Side-chain choices for a minibinder against a BolA/IbaG family protein

A surface where a helix lies beside an exposed strand poses a mixed chemical problem. The strand offers backbone groups that need hydrogen-bond partners, while the side chains around it are by turns greasy, aromatic and charged, with histidines scattered among them. The target here, a BolA/IbaG family iron-sulfur metabolism protein from unclassified Enterobacteriaceae, presented such a surface.

Target sequence: MLQIKIKNKLKTIFNPVYLKIDSSNHVHNVIKSFKYHLNIIIVSDNFINQDFITRHRSIYNALTNELINDIHALSLHTYTIKEWKKL

Starting minibinder, 93 residues: MSEKFLVLIMKDGPNGMVGVMDPSKNSMVLFPIDKDVEVEFPNEKPGVKIMEIDKSEPEKVLDIVAEILKKSKRHTEEEKEDILKLVKELVEN

The two are predicted to dock like this:
């Protein structure tokens, strides 16, 4: 189960205080493919002192195999706890 | 802090990767590409090619993403359409 696998990886690596993963099947028809679009919201203080590019590279690296094999695109929203509280 | 979108090409991992980013919203769309895809970008840092696009011209983000996807061998046409829709949502809010 892809979402559970990804959730467990991200929990282990980033120890987030909040993690939400949604899948989107926006194409109704024929992409019965094995590949998904995922939307990820992750709140972790591992992102402290990391610029936006660095945060996204960390997540891309953590999910490399899934991005090769299972996911054709990822929508990603990263926050520190401080940034999240300002919302 | 300018009102810009970023389009990034990163080839320093096991795959090529494209990011389309709105830094003001902590938001990014990521998708893989083949490492042999080449697109001319005006700014380069080690391992990352960066294009900044003024938010007054969001259609240019879609144009560059479409150009990148046209050269990609790993995506079906339906996957390309889905990626373009995600990018459109990002640039339109």
């Amino acid at each position: 189960m892809l979402q559970i696998k990804i959730k467990n990886k991200l929990k282990t690596i980033f120890n987030p205080v909040y993690l939400k993963i949604d899948s989107s099947n926006h194409v109704h028809n024929v992409i019965k493919s094995f590949k998904y679009h995922l939307n990820i919201i992750i709140v972790s203080d591992n992102f402290i002192n990391q610029d936006f590019i660095t945060r996204h590279r960390s997540i891309y690296n953590a999910l490399t195999n899934e991005l090769i094999n299972d996911i054709h695109a990822l929508s990603l929203h990263t926050y520190t706890i401080k940034e999240w509280k300002k919302l | 802090m300018s009102e810009k979108f970023l389009v990034l090409i990163m080839k320093d991992g096991p795959n090529g990767m494209v990011g389309v980013m709105d830094p003001s919203k902590n938001s990014m769309v990521l998708f893989p590409i083949d490492k042999d895809v080449e697109v001319e970008f005006p700014n380069e840092k080690p391992g990352v090619k960066i294009m900044e696009i003024d938010k007054s011209e969001p259609e240019k983000v879609l144009d560059i993403v479409a150009e990148i996807l046209k050269k990609s061998k790993r995506h079906t046409e339906e996957e390309k359409e889905d990626i373009l829709k995600l990018v459109k949502e990002l640039v339109e809010n």

All structures were computed, and every effect on binding was judged from a prediction of the interface, with nothing measured.

In the starting design, the binder's third strand paired with the target, the backbones of binder Asn26, Met28 and Leu30 bonding to target Thr78, Leu76 and Leu74. The binder's first two strands and the loop between them covered the target helix around Ile53, Arg57 and Tyr60, and its second helix lay against target His37 and His72. Each step made substitutions in the baseline, the best binder so far, and they were carried forward only if the variant ranked higher.

Step 1, D82L, ranked lower than the baseline. Asp82, on the binder's second helix, had hydrogen-bonded to target His72. Leucine still touched that ring and also reached target His26, but its side chain cannot form hydrogen bonds. The added packing was apparently a poor exchange for the polar contact.

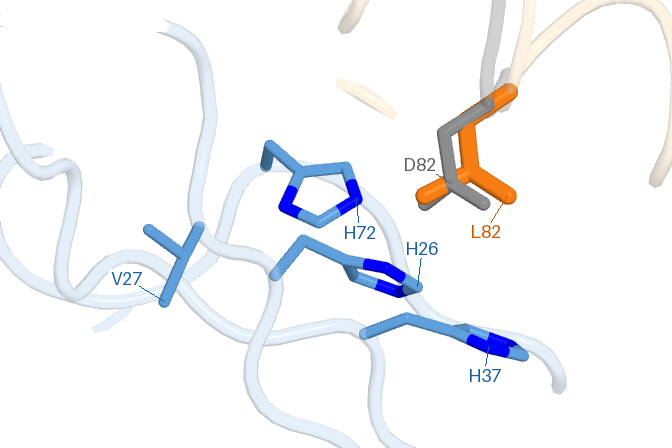
D82L near target His26, Val27, His37 and His72, with the old side chain gray, the new one orange and target residues blue. In every panel, a dashed line is a polar contact in that particular model; the text follows the consensus of the predictions, so the two can differ.

In step 2, K85E left predicted binding unchanged. Neither lysine nor glutamate at this position on the second helix kept up any contact with the target, which probably explains why reversing the charge mattered so little.

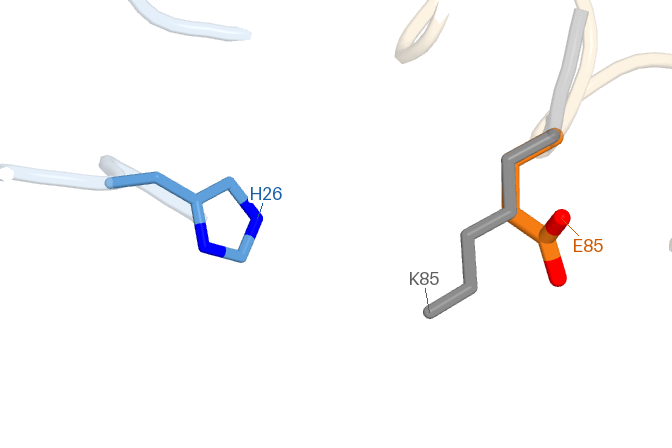
K85E with target His26.

Step 3 made D12E, which scored about level with the baseline. Asp12, in the loop after the binder's first strand, formed a salt bridge with target Arg57, and glutamate did the same. The flexible arginine seemed able to meet a carboxylate at either reach.

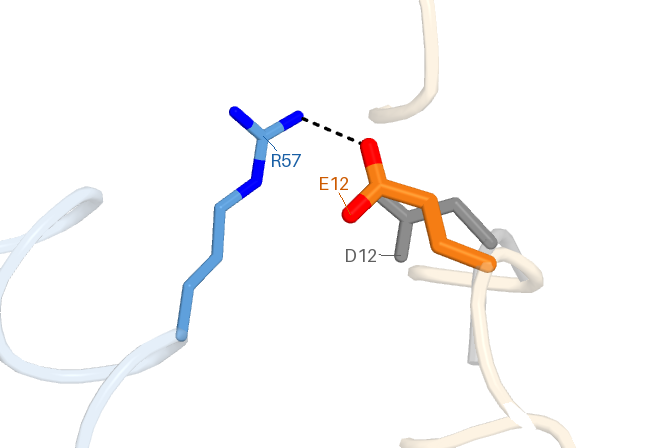
D12E with target Arg57.

With M17I in step 4, the ranking stayed about the same. On the binder's second strand, methionine and isoleucine both rested against target Tyr60 and Leu67. A branched hydrophobic side chain of similar size evidently served as well as the flexible one.

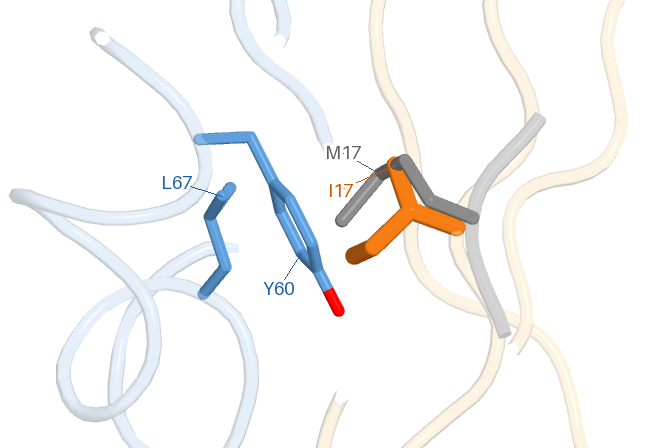
M17I with target Tyr60 and Leu67.

Step 5, K25Y+S27D, reduced predicted binding. Binder Lys25, in a loop, had only grazed target Tyr79, and tyrosine found no lasting partner. On the third strand, aspartate kept the hydrogen bond that Ser27 had made to target His77. However, neighbouring binder Asn26 lost its backbone pairing with target Thr78 and its contacts with target Tyr79 and Glu83. This end of the strand may have loosened, though neither substitution could be blamed alone.

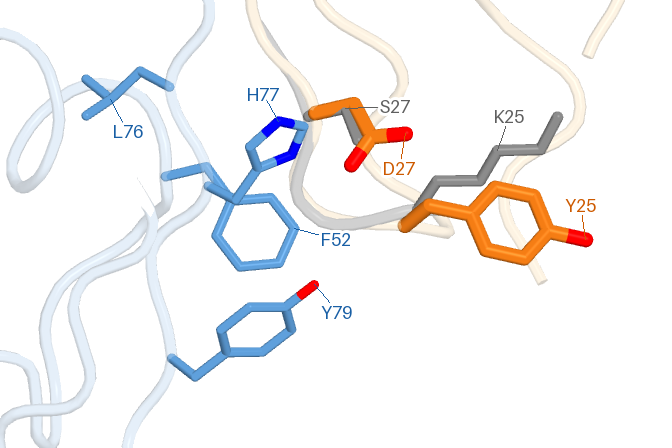
K25Y+S27D with target Phe52, Leu76, His77 and Tyr79.

Step 6 combined G13Y+M28L and scored far below the baseline. In the binder loop, Gly13 had scarcely met target Tyr60, whereas tyrosine lay against Arg57, Tyr60 and Asn61 and hydrogen-bonded to the last. On the third strand, Leu28 touched target His56 and Leu76 but lacked methionine's backbone bond to Leu76. Binder Asn15 also lost its backbone hydrogen bond to target Tyr60, and binder Asn26 its bonds to target Thr78 and Glu83. The pair seemed to gain side-chain contact at the cost of backbone fit.

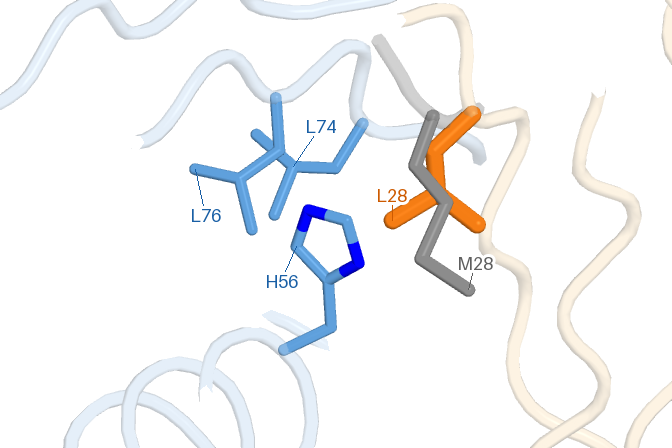
M28L with target His56, Leu74 and Leu76.

S27N+M28Q, in step 7, ranked lower. Binder Asn27 touched target His77 without serine's hydrogen bond. Binder Gln28 kept the backbone pairing with target Leu76, packed against that residue and added a hydrogen bond to target His56. Once again binder Asn26 lost its pairing with target Thr78 and its bond to Glu83, suggesting that a new polar contact could not make up for a disturbed strand.

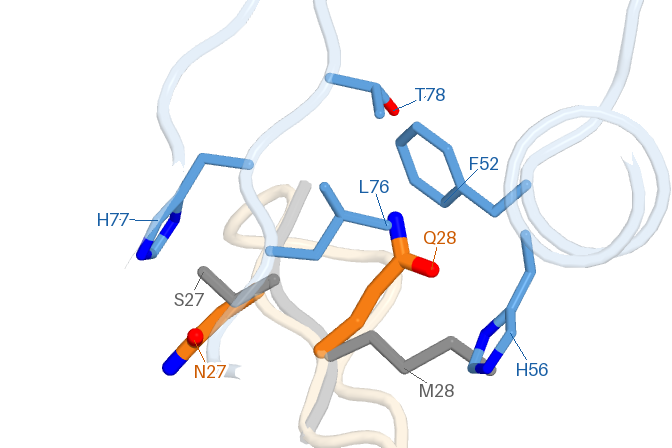
S27N+M28Q with target Phe52, His56, Leu76, His77 and Thr78.

In step 8, M28A improved predicted binding and gave a new baseline. Alanine preserved both the contact with target His56 and the backbone bond to Leu76. Binder Leu30 now settled against target Leu76 as well, while binder Asn26 left target Phe52. A methyl group was enough for the contacts that methionine had made, and removing the rest probably let the paired strands fit together more easily.

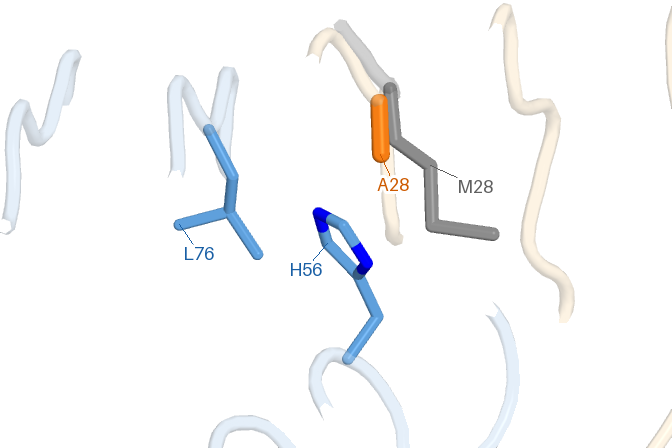
M28A with target His56 and Leu76.

Step 9, L8M, ranked alongside this baseline. Leu8, on the binder's first strand, touched target Ile53, and methionine extended to Arg57 as well. Elsewhere, binder Asp82 lost a hydrogen bond to target His37. The longer reach brought no net advantage.

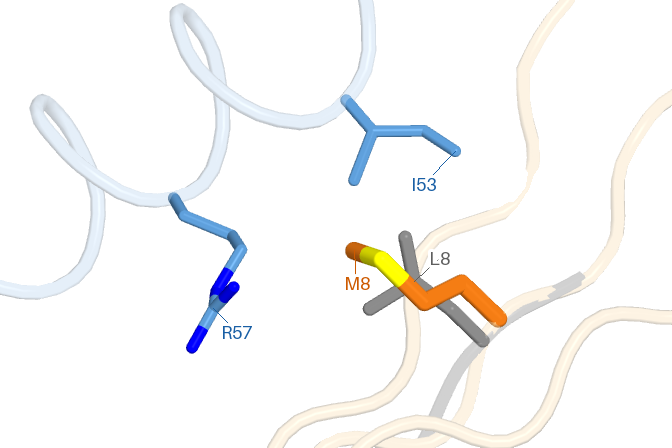
L8M with target Ile53 and Arg57.

Step 10 made L8V+N15I, which scored above the baseline, so both substitutions joined M28A. The smaller Val8 still met target Ile53. In the binder loop, Asn15 had by then contacted only target Ile68, while isoleucine also lay against target Tyr60 and made a backbone hydrogen bond to it. A nonpolar side chain plausibly suited these aromatic and aliphatic neighbours, but neither substitution was tested alone, so the credit belonged to the pair.

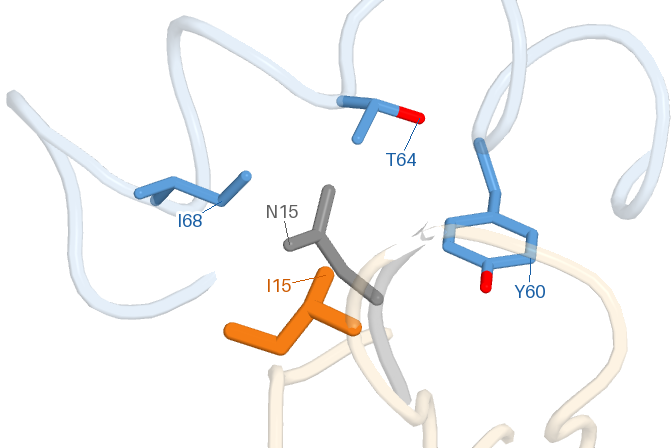
N15I with target Tyr60, Thr64 and Ile68.

After N26Y+L86M in step 11, predicted binding was unchanged. Binder Tyr26 kept the backbone pairing with target Thr78 and the contact with Tyr79, but gave up asparagine's other hydrogen bonds, to Thr78 and Glu83, and simply leaned on Glu83. On the second helix, Met86 spread beyond leucine's partner, target His37, to Ala73, Leu74 and Ser75. Binder Ser27 also traded its hydrogen bond to target His77 for packing. The gains and losses may have cancelled.

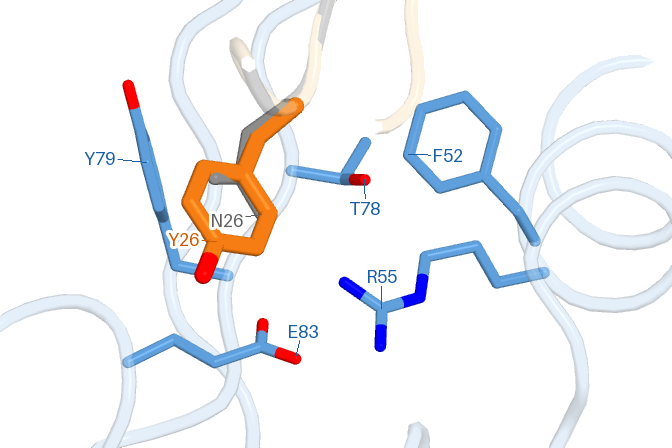
N26Y with target Phe52, Arg55, Thr78, Tyr79 and Glu83.

Step 12, I50S, scored about the same as the baseline. Ile50, on the binder's fifth strand, had touched target Ile53, and serine did not. Binder Leu6 also left Ile53 while binder Met10 moved onto it. Several side chains shared this patch, which may have made Ile50 dispensable.

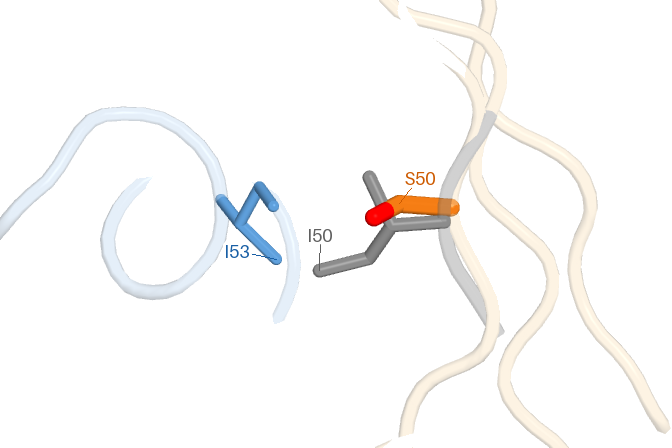
I50S with target Ile53.

M17A, in step 13, ranked higher and was carried forward. Alanine on the second strand still touched target Tyr60, as methionine had. Binder Asp12 now lay against target Arg57 and Tyr60 and made a backbone hydrogen bond to Tyr60, although binder Leu30, Phe31 and Asp82 lost contacts with target His56, Ala73 and His37, respectively. Since isoleucine here had made no difference, the likely benefit was small size, which left room for the loop to approach the target helix.

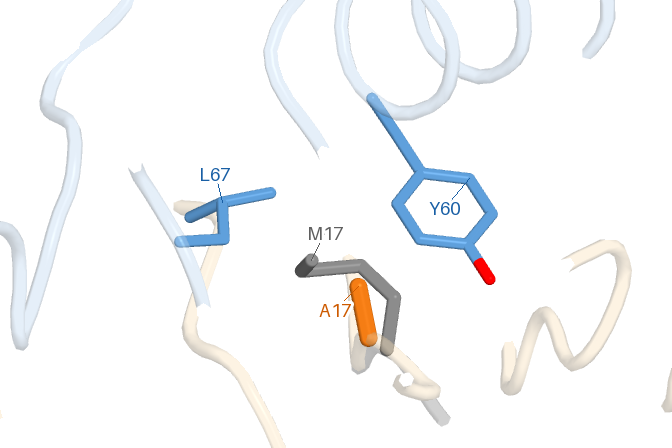
M17A with target Tyr60 and Leu67.

Step 14, H75Y+K85L, reduced predicted binding. Binder His75, in a loop, had rested against target His72, but tyrosine only brushed it, and binder Asp82 lost its hydrogen bond to the same residue. Leu85, like the lysine before it, had no stable partner. New contacts from binder Phe31 to target Ala73 and from binder Arg74 to the target Leu67 backbone did not compensate. Disruption around His72 was the likelier cause, echoing step 1, although the substitutions were not separated.

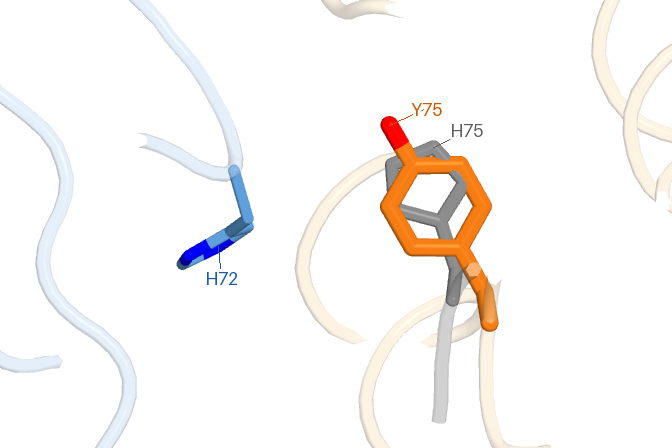
H75Y with target His72.

In step 15, K11V left the ranking about where it was. Both side chains at this loop position made only glancing contact with target Tyr60. Binder Pro14 gained contact with target Ile68 and binder Gly13 lost a backbone hydrogen bond to Tyr60, a rearrangement with no evident net effect.

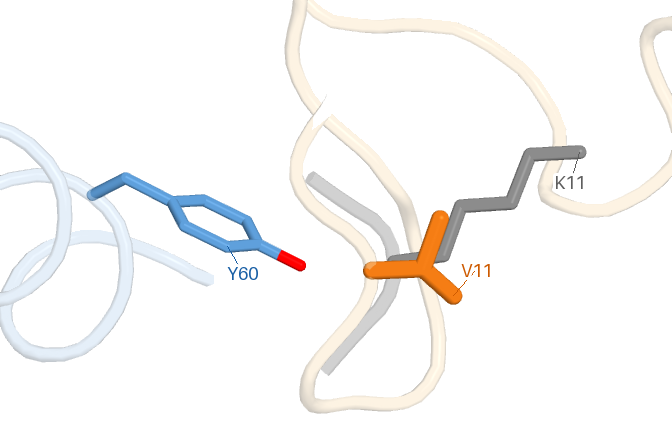
K11V with target Tyr60.

Step 16 made L6M, and predicted binding was unchanged. Leu6, on the binder's first strand, lay against target Ile53, and methionine reached Phe52 too. As with L8M, extending a hydrophobic side chain over this patch brought no clear return.

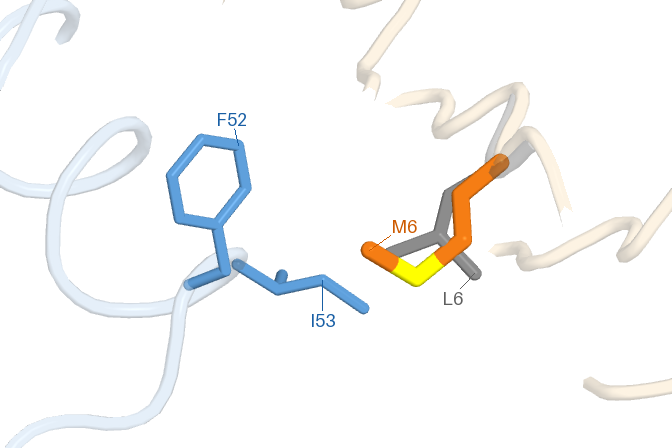
L6M with target Phe52 and Ile53.

V8Y+A28I, in step 17, ranked far lower. Binder Tyr8 kept the contact with target Ile53 and hydrogen-bonded to His56, while binder Ile28 kept alanine's contacts and added packing against target Leu76. Yet binder Leu6 came off Ile53, and binder Asp12 lost its packing against target Arg57 and its backbone bond to Tyr60. Enlarging two side chains beside His56 probably pushed the neighbouring parts of the binder out of place, though each one's share was unknown.

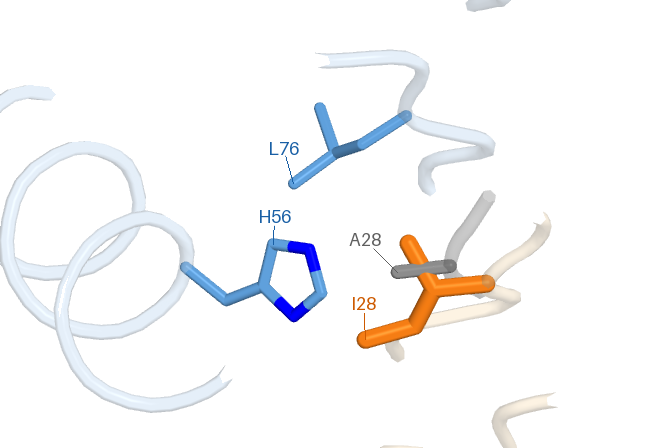
A28I with target His56 and Leu76.

Step 18, S27L+P32F, scored far below the baseline. Both sites lay on the binder's third strand. Leucine replaced serine's hydrogen bond to target His77 with simple packing. Proline had touched target Leu67 and His72, whereas phenylalanine touched Leu67 and Tyr60. Binder Asp12 meanwhile lost the contacts it had gained in step 13. The new ring may have competed with the loop for Tyr60, but a cost from Leu27 could not be excluded.

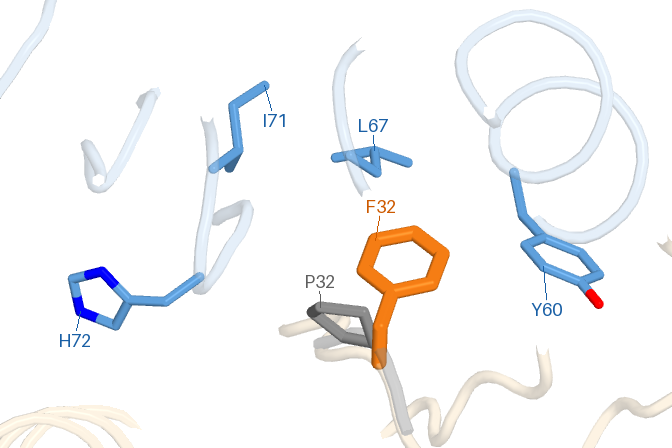
P32F with target Tyr60, Leu67, Ile71 and His72.

With D82E in step 19, predicted binding stayed about the same. Glutamate kept aspartate's hydrogen bond and packing with target His72 and also reached target His28. Set beside D82L, this suggested that the carboxylate mattered more than the length of the side chain.

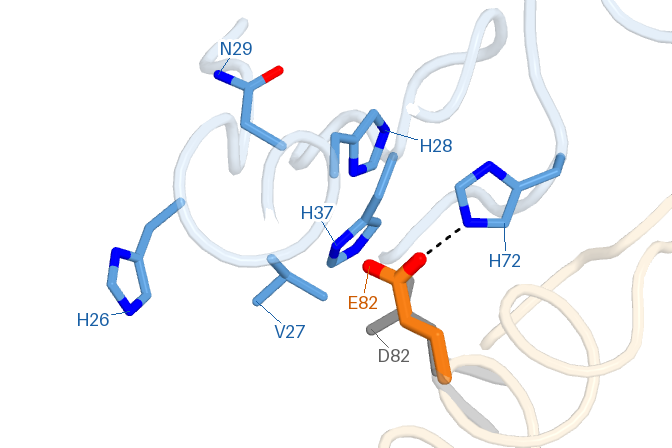
D82E with target His26, Val27, His28, Asn29, His37 and His72.

The best design overall was the baseline set in step 13. It carried L8V+N15I+M17A+M28A, ranked far higher than the start and had a confidently predicted interface.

Final sequence: MSEKFLVVIMKDGPIGAVGVMDPSKNSAVLFPIDKDVEVEFPNEKPGVKIMEIDKSEPEKVLDIVAEILKKSKRHTEEEKEDILKLVKELVEN

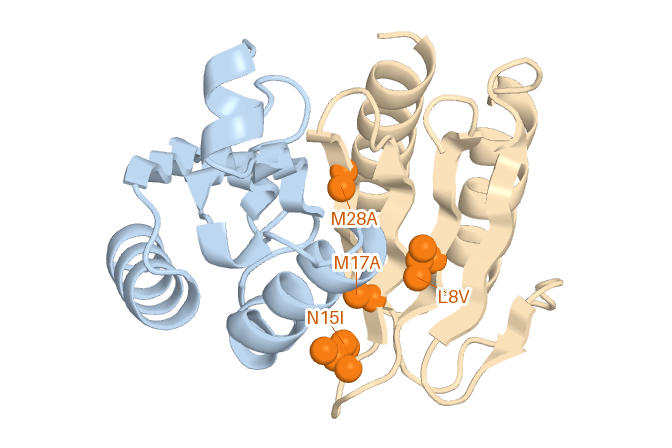
The final complex, with the target pale blue, the binder pale orange and the side chains that differ from the start as orange spheres.

The predictions favored a binder whose third strand paired through positions 26, 28 and 30 with target Thr78, Leu76 and Leu74, and whose loop at positions 12 to 15 lay close to target Arg57, Tyr60 and Ile68. Alanine at binder positions 17 and 28 had the clearest support, since each improved the ranking alone, while Val8 and Ile15 were favored as a pair. Either acidic residue served at binder position 12, opposite target Arg57, and at position 82, opposite target His72. The hydrophobic cover over target Ile53 tolerated moderate changes at binder positions 6, 8 and 50.

The predictions disfavored replacing the carboxylate at binder position 82 with leucine. On the less direct evidence of paired substitutions, they also argued for keeping binder Gly13, Ser27, Pro32 and His75, and against aromatic bulk at position 8 or larger residues at position 28. Against this target, the thing to avoid was extra side-chain contact that cost the strand pairing, the close approach of the loop to Tyr60 or the hydrogen bond to His72.